# Fitting an antibody Fv to a helical face of Cas2

A helical surface that mixes acidic, basic and nonpolar side chains poses an awkward chemical problem. A binder has to cover the hydrocarbon without stranding the polar groups, and a charge that suits one patch may be repelled by the next. The surface in this case belonged to the bacterial CRISPR-associated endoribonuclease Cas2, and the binder was an antibody Fv.

Target sequence: MAADERLYFVAYDISSPKRWRRVFKTMHGYGEHVQLSVFQCRLSRMRYVELVTLLDDLINHKEDHIVLVDVGLADHVEPKVESLGKHIYTPVKREPVIV

Starting Fv: VH: EVQLQESGPSLVKPSQTLSLTCSVTGDSDIYTQLSWIRKFPGNKLEYMGYIVGFGLTVYHPSLKSRISITRDTSKNQYYLQLNSVTTEDTATYYCARGLGEYWGQGTSVTVSS VL: DIVLTQSPATLSVTPGDSVSLSCRASQSVSYYLHWYQQKSHESPRLLIKYADEALSGIPSRFSGSGSGTDFTLSINSVETEDFGMYFCQQRGTLPYTFGGGTKLEIK

Co-folded model of the target and the binder:
Amino acid sequence: MAADERLYFVAYDISSPKRWRRVFKTMHGYGEHVQLSVFQCRLSRMRYVELVTLLDDLINHKEDHIVLVDVGLADHVEPKVESLGKHIYTPVKREPVIV
Amino acid sequence: EVQLQESGPSLVKPSQTLSLTCSVTGDSDIYTQLSWIRKFPGNKLEYMGYIVGFGLTVYHPSLKSRISITRDTSKNQYYLQLNSVTTEDTATYYCARGLGEYWGQGTSVTVSS
Amino acid sequence: DIVLTQSPATLSVTPGDSVSLSCRASQSVSYYLHWYQQKSHESPRLLIKYADEALSGIPSRFSGSGSGTDFTLSINSVETEDFGMYFCQQRGTLPYTFGGGTKLEIK
Repeated sequence: MAADERLYFVAYDISSPKRWRRVFKTMHGYGEHVQLSVFQCRLSRMRYVELVTLLDDLINHKEDHIVLVDVGLADHVEPKVESLGKHIYTPVKREPVIV
Repeated sequence: EVQLQESGPSLVKPSQTLSLTCSVTGDSDIYTQLSWIRKFPGNKLEYMGYIVGFGLTVYHPSLKSRISITRDTSKNQYYLQLNSVTTEDTATYYCARGLGEYWGQGTSVTVSS
Repeated sequence: DIVLTQSPATLSVTPGDSVSLSCRASQSVSYYLHWYQQKSHESPRLLIKYADEALSGIPSRFSGSGSGTDFTLSINSVETEDFGMYFCQQRGTLPYTFGGGTKLEIK
């Protein structure tokens, strides 16, 4: 896809149920649900900027917070993820490289 | 209680750089986006760009070659530079915080010889 | 760019009338549609966010509806302080764009 896409983990703590649902709906347009209030996203620069701006629009800056973690180039990074309990983390799939 | 105030020249000659300042008082929030919007004669509004978070900037594609938005977080001031202005840049310029919960009063800028 | 078309361009009404202002997007903006009011010699003021959520302190006579491409701002029983310009803005897709505005004026 885009060679410059990066992998992000996004975690949020939203105190209002209405705002929480809007953040959740927005995140589904940009990434995959990992667990409660955590998404993984593979984003171009433009899509990342769109997401940051949409989230900044949505939150109450005195009550809410969001952390976005830039993991690195999506085609090159393999984050080490431990999964405990009954949830199974599914890494973001990448296409095989054919040389 | 959060207040925004634009300042800068009201008259700029063509080909010069327009430089405006937005001063923010009543809040020390530096992460919420600060946007520049302009209103042309005839009530047309244009979203010029913004700065957000730790300094991420976004510019309208038609302006990206000549616009710069910066800030000084210690002064709680934000700056707009628009290079190579023409008479088509004549407008009232506003800064706005967030989704537009707070706006400055606006500053009228005329570009003419 | 997403074009927002507001209609009508001008509404002439008597205080007490109820009105609806239309905003149509050239492609879907989901719920990322916001309404602003600008009175003469004032800065814009955000009234409705996300199509239907009025800000705290906005009179209850203002309401918004719609999603996707068709949006409406309704004012039930217009008051004299309501006259001015009304703009819609989409913030779903860069670059963000405004509609051309609807002028609400006294008949």

All structures and outcomes described here were computed rather than measured, so every judgment of binding is a prediction drawn from a modeled interface. Binder residues are marked HC (heavy chain) or LC (light chain) and are numbered sequentially along each chain, not by an antibody scheme. Residues without a prefix belong to Cas2. Each mutant was built from, and compared with, the best design up to that point, called the reference.

## The light-chain tyrosines

LC Tyr96Lys, in CDR-L3, was predicted to be strongly beneficial. The tyrosine had rested against Thr53, whereas the lysine only grazed it, and LC Tyr50 lost a hydrogen bond to the backbone of Leu58. These contacts did not explain the gain. A flexible cation may have suited the acidic residues of this helix better than a bulky ring, although no new salt bridge appeared. The mutant became the reference.

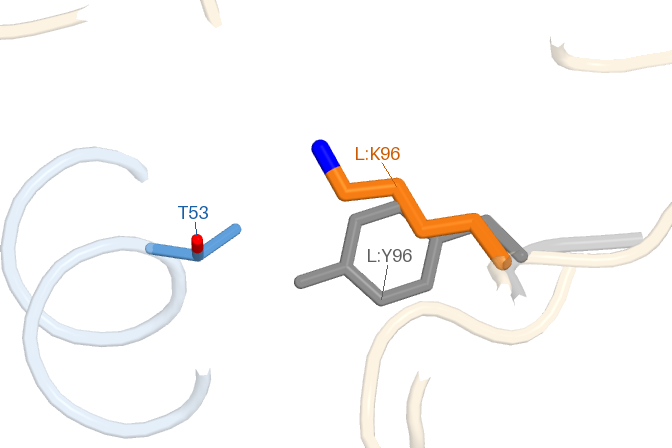
LC Tyr96Lys beside Thr53, with the old side chain in gray, the new one in orange and the target's residues in blue. In every panel, a dashed line is a polar contact in that particular model; only those that persist from model to model count as bonds in the text.

LC Tyr50Lys, in CDR-L2, was predicted to be strongly deleterious. The tyrosine had lain against Arg22 and Leu58 while hydrogen bonding to the backbone of Asp57. Lysine kept the Leu58 contact, but it gave up the hydrogen bond and brought a positive charge close to Arg22. Elsewhere, HC Gln33 gained packing against Asp56, while LC Tyr31 lost Lys25 and LC Leu94 lost Glu50. An aromatic ring can lie comfortably along an arginine, so replacing it with a like charge probably caused much of the penalty. LC Tyr50 was retained.

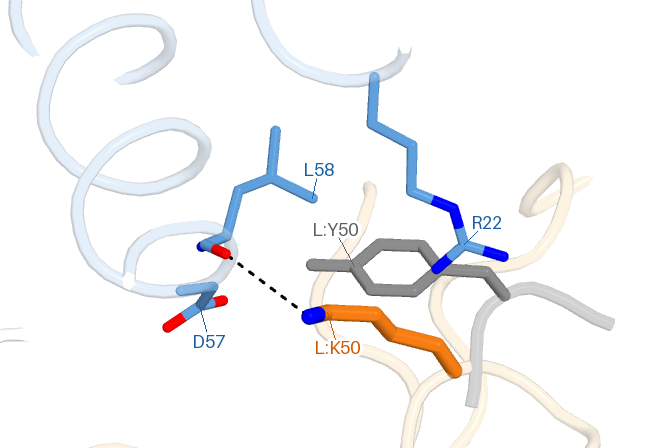
LC Tyr50Lys with target residues Arg22, Asp57 and Leu58.

## The heavy-chain loops

For HC Val52Leu, in CDR-H2, the predicted effect was beneficial. Valine had touched Asp56, and the longer leucine reached both Asp56 and the target's own Val52. HC Tyr31 also came against His61, although HC Thr32 lost its hydrogen bond to that histidine and HC Leu56 lost contact with Val52. The extra carbon plausibly filled the space against the helix more fully. This mutant became the new reference.

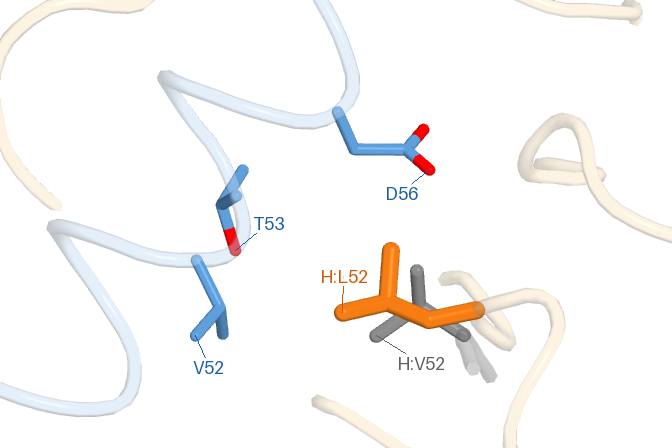
HC Val52Leu with target residues Val52, Thr53 and Asp56.

The double mutant HC Thr32Phe + HC Phe54Val was predicted to be neutral. The new phenylalanine leaned on His61, as the threonine had, while HC Val54 no longer held the contact that HC Phe54 had made with Val52. A salt bridge appeared between HC Asp27 and Lys62. This mutant alone could not distinguish small effects from opposing ones that canceled, and neither substitution was kept.

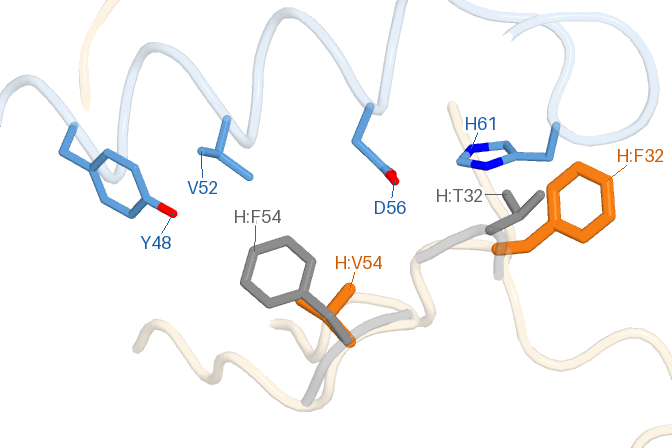
HC Thr32Phe + HC Phe54Val with target residues Tyr48, Val52, Asp56 and His61.

HC Gln33Ile, in CDR-H1, was predicted to be deleterious. Glutamine had hydrogen bonded to Asp56 and Asp57, and its interaction with Asp56 had included a backbone hydrogen bond. Isoleucine offered only nonpolar contact with Asp56, and HC Thr32 slipped away from His61. Carboxylates are costly to shield from water unless a donor takes the water's place, which was the likely advantage of the amide. The glutamine stayed.

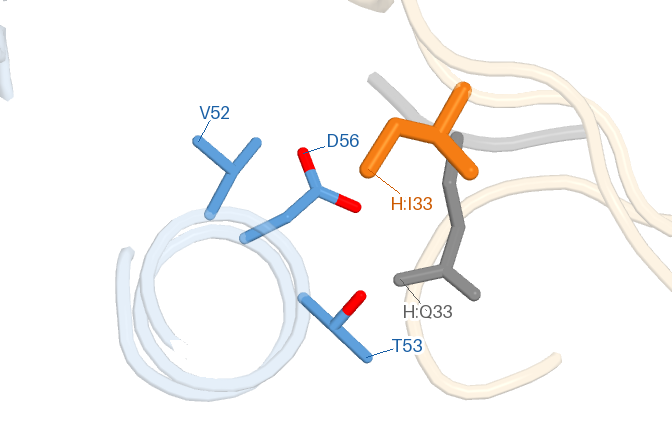
HC Gln33Ile with Val52, Thr53 and Asp56, the old binder superimposed on the new pose.

The prediction for HC Leu56Tyr was deleterious too. Leucine had nestled against Val49. Tyrosine preserved that contact and extended to Arg45, adding both packing and a hydrogen bond, so the contacts gave no evident reason for the decline. A hydrogen bond to an exposed arginine may be worth little in competition with water, and the ring may have fitted less comfortably. The reference kept its leucine.

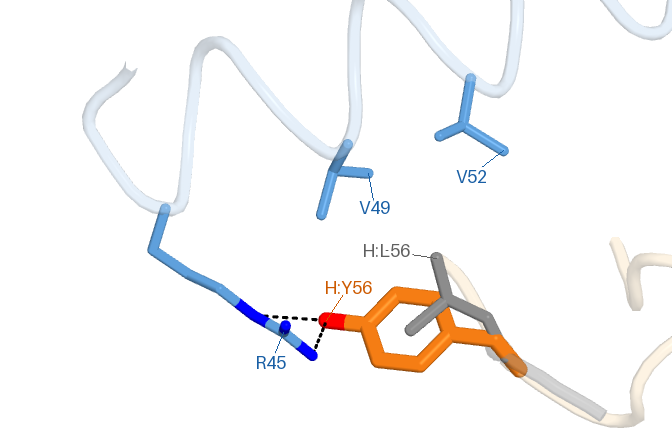
HC Leu56Tyr with target residues Arg45, Val49 and Val52.

Together, HC Phe54Trp + HC Leu99His were predicted to be deleterious. Tryptophan touched Val52, just as phenylalanine had. In CDR-H3, histidine maintained the leucine's contact with Asp57 and added a hydrogen bond to that residue's backbone. The bulk of the indole or the cost of burying a polar imidazole might have been responsible, but neither substitution was tested alone. Both were discarded.

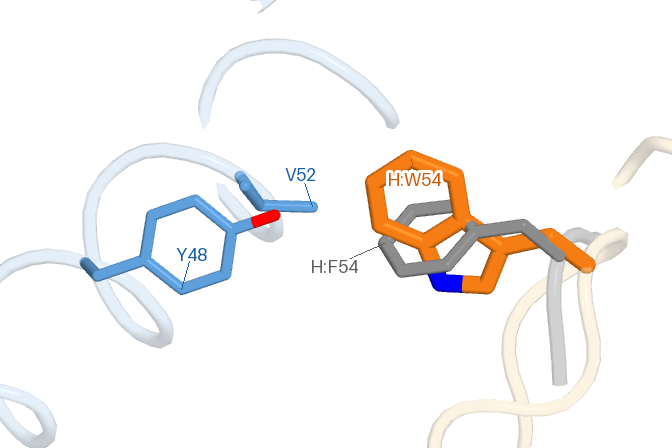
HC Phe54Trp with target residues Tyr48 and Val52.

## The aspartate pair and its surroundings

LC Arg91His, in CDR-L3, was predicted to have a deleterious effect. Arginine had formed a salt bridge with Asp57. Histidine hydrogen bonded to the same aspartate and lay against both it and Leu54, while LC Lys96 took over the salt bridge. Even with that rearrangement, the shorter and mostly uncharged imidazole seemed a poor replacement for a guanidinium group facing a carboxylate. LC Arg91 remained in place.

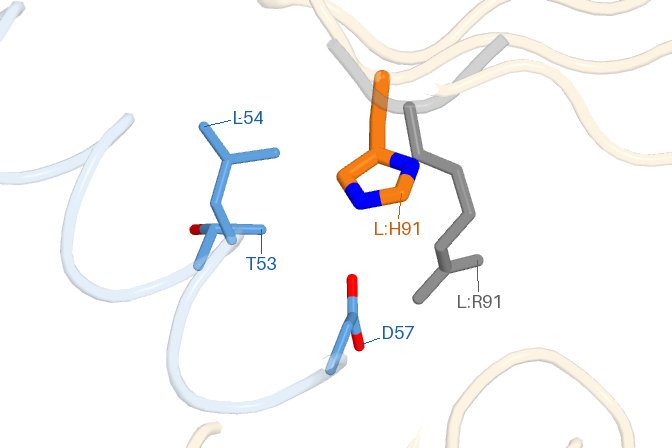
LC Arg91His with target residues Thr53, Leu54 and Asp57.

A neutral outcome was predicted for HC Asp29Tyr. Neither side chain made a persistent contact with Cas2, and the nearby HC Tyr31 lost its contact with His61. This part of CDR-H1 probably lay too far out for a change of size or charge to matter much. The reference was unchanged.

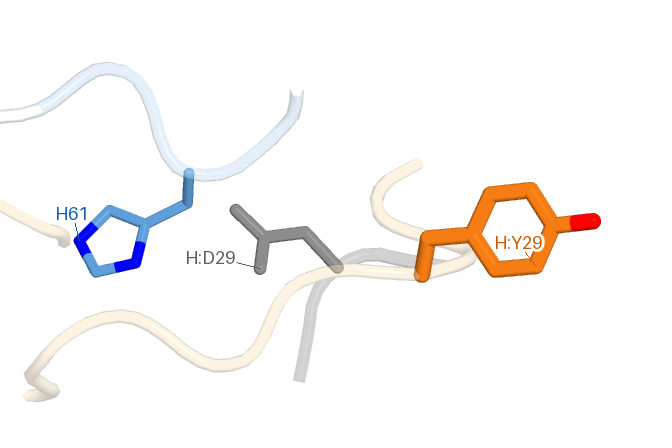
HC Asp29Tyr with target residue His61.

On its own, HC Phe54Val was predicted to be neutral. The contact with Val52 again disappeared with the ring, and HC Thr32 also lost touch with His61. The phenylalanine therefore appeared dispensable. By extension, HC Thr32Phe had probably contributed little to the earlier double mutant, since there was no clear loss for it to offset. The valine was not adopted.

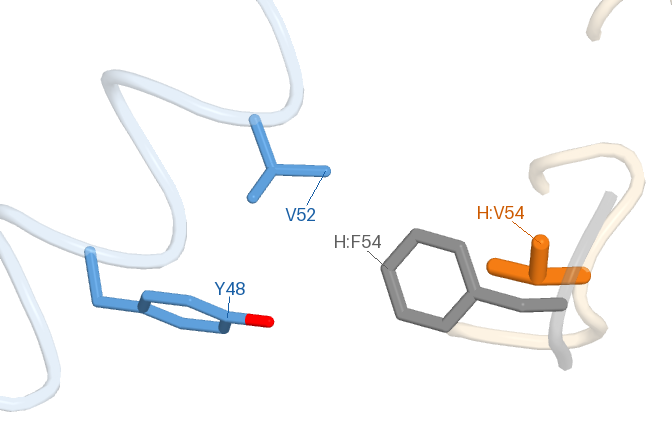
HC Phe54Val with target residues Tyr48 and Val52.

HC Leu52Ile was predicted to be deleterious. Both isomers contacted Val52 and Asp56, but with isoleucine present, HC Leu56 lost Val49 and HC Tyr31 lost His61. Isoleucine, like the original valine, branches at the β-carbon, close to the backbone. That leucine outperformed both suggested that shape mattered here as well as size, perhaps because branching farther out let neighboring side chains settle against the target. Leucine was kept.

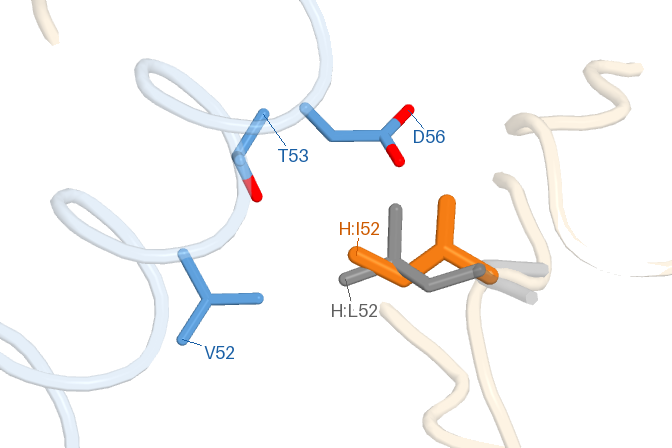
HC Leu52Ile with target residues Val52, Thr53 and Asp56.

## CDR-H1 and the light-chain rim

The combination HC Thr32Asn + LC Tyr31Phe was predicted to be beneficial. HC Thr32 had rested on His61, whereas the asparagine only brushed His61 and Asp56. In CDR-L1, phenylalanine preserved the tyrosine's packing against Arg22 and Lys25 but could not make its hydrogen bond to the Arg22 backbone. The contacts thus became sparser and did not account for the improvement, nor could either substitution be credited separately. Both were carried into the new reference.

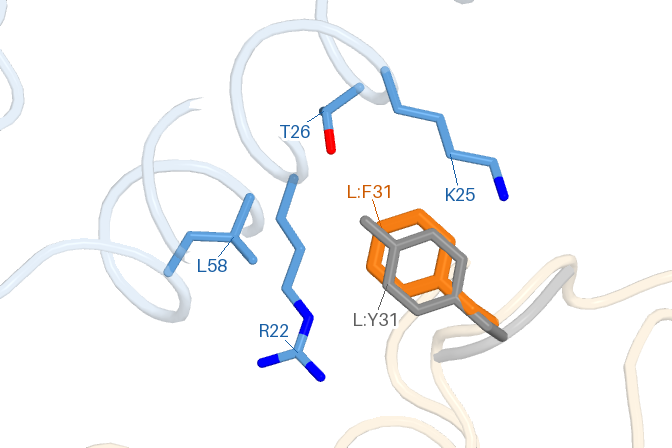
LC Tyr31Phe with target residues Arg22, Lys25, Thr26 and Leu58.

HC Tyr31Ser + LC Tyr32Phe gave a mutant predicted to be neutral. HC Tyr31 had no lasting target contact in this reference, and the serine gained a hydrogen bond to His61. LC Phe32 gave up the tyrosine's hydrogen bond to Thr26, stayed against Thr26 and Leu54, and also reached Leu58. Broader nonpolar contact may have made up for the missing hydroxyl. The pair was not carried forward.

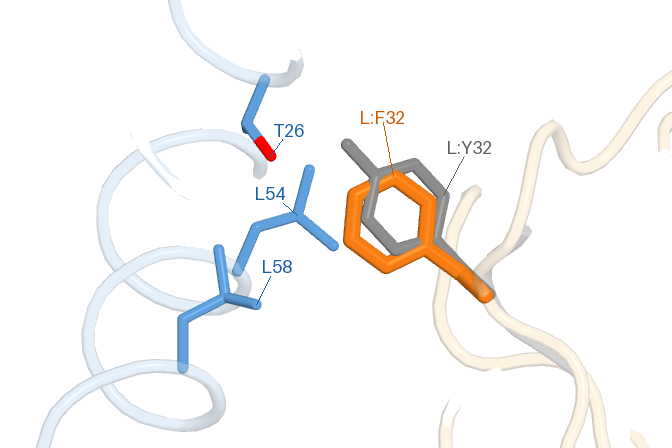
LC Tyr32Phe with target residues Thr26, Leu54 and Leu58.

Tested singly, HC Tyr31Ser was also predicted to be neutral. The serine again hydrogen bonded to His61, where the tyrosine had made no stable contact, yet this bond to a target loop brought no clear advantage. The result implied that LC Tyr32Phe had been roughly neutral as well. The reference stood.

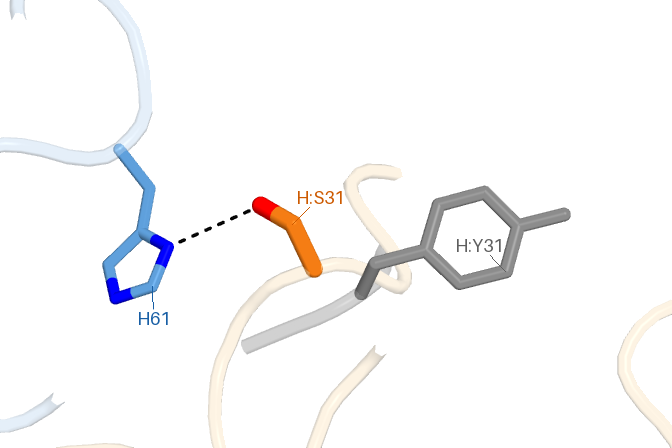
HC Tyr31Ser with target residue His61.

For LC Gly92Arg, in CDR-L3, the prediction was neutral. Glycine had only skimmed Tyr30, Glu50 and Leu54. Arginine formed a hydrogen bond with Tyr30 and a salt bridge with Glu50, but it also approached the like charge of Arg47, and LC Leu94 lost both its packing and its backbone hydrogen bond with Glu50. The gains and losses appeared to cancel, and the glycine was retained.

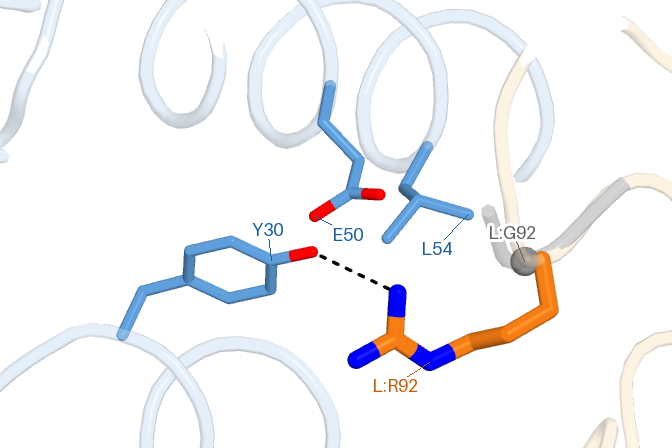
LC Gly92Arg with target residues Tyr30, Glu50 and Leu54.

## The resulting interface

The best design carried HC Thr32Asn + HC Val52Leu + LC Tyr31Phe + LC Tyr96Lys. It was predicted to bind far better than the starting Fv, and its interface was modeled with confidence.

Final Fv: VH: EVQLQESGPSLVKPSQTLSLTCSVTGDSDIYNQLSWIRKFPGNKLEYMGYILGFGLTVYHPSLKSRISITRDTSKNQYYLQLNSVTTEDTATYYCARGLGEYWGQGTSVTVSS VL: DIVLTQSPATLSVTPGDSVSLSCRASQSVSFYLHWYQQKSHESPRLLIKYADEALSGIPSRFSGSGSGTDFTLSINSVETEDFGMYFCQQRGTLPKTFGGGTKLEIK

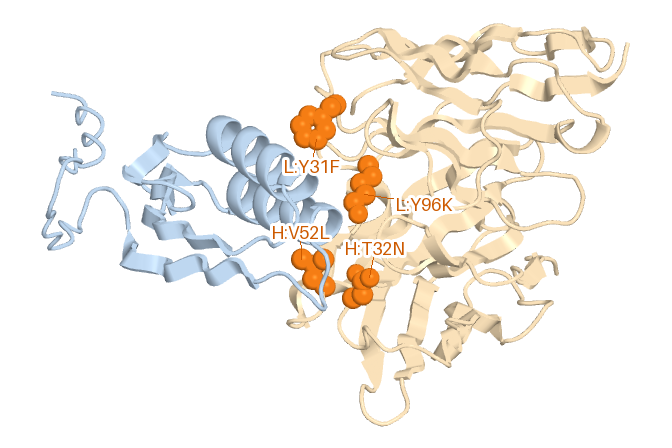
The whole final complex, with Cas2 in pale blue, the Fv in pale orange and the side chains that differ from the start as orange spheres.

## What this face of Cas2 asks of a binder

At the acidic center, the predictions favored a hydrogen bond donor, HC Gln33, for Asp56 and Asp57, and a full positive charge, LC Arg91, for Asp57. Beside Thr53 they strongly preferred lysine to tyrosine at LC 96, for reasons the contacts left unresolved. Along the same helix, leucine was the best side chain tried at HC 52, against Asp56, and at HC 56, against Val49. HC Tyr50 on Thr53, HC Val58 on Val49, HC Leu99 on Asp57 and LC Leu94 on Val49 and Glu50 completed this surface, though none was substituted on its own.

Around Arg22, Lys25 and Thr26, the favored design presented uncharged aromatic rings at LC 31, 32 and 50, along with the untested salt bridge from LC Glu53 to Arg22. The hydroxyls at LC 31 and LC 32 appeared expendable. Substitutions at HC 29 and HC 31, and shrinking HC 54, made little predicted difference.

The predictions argued against a cation at LC 50 next to Arg22, against removing the donor or the charge that faced the aspartates, and against β-branching at HC 52 or tyrosine at HC 56. They gave little reason to pursue extra polar contacts at the edges, where bonds to Arg45, His61 and Tyr30 all formed without improving modeled binding.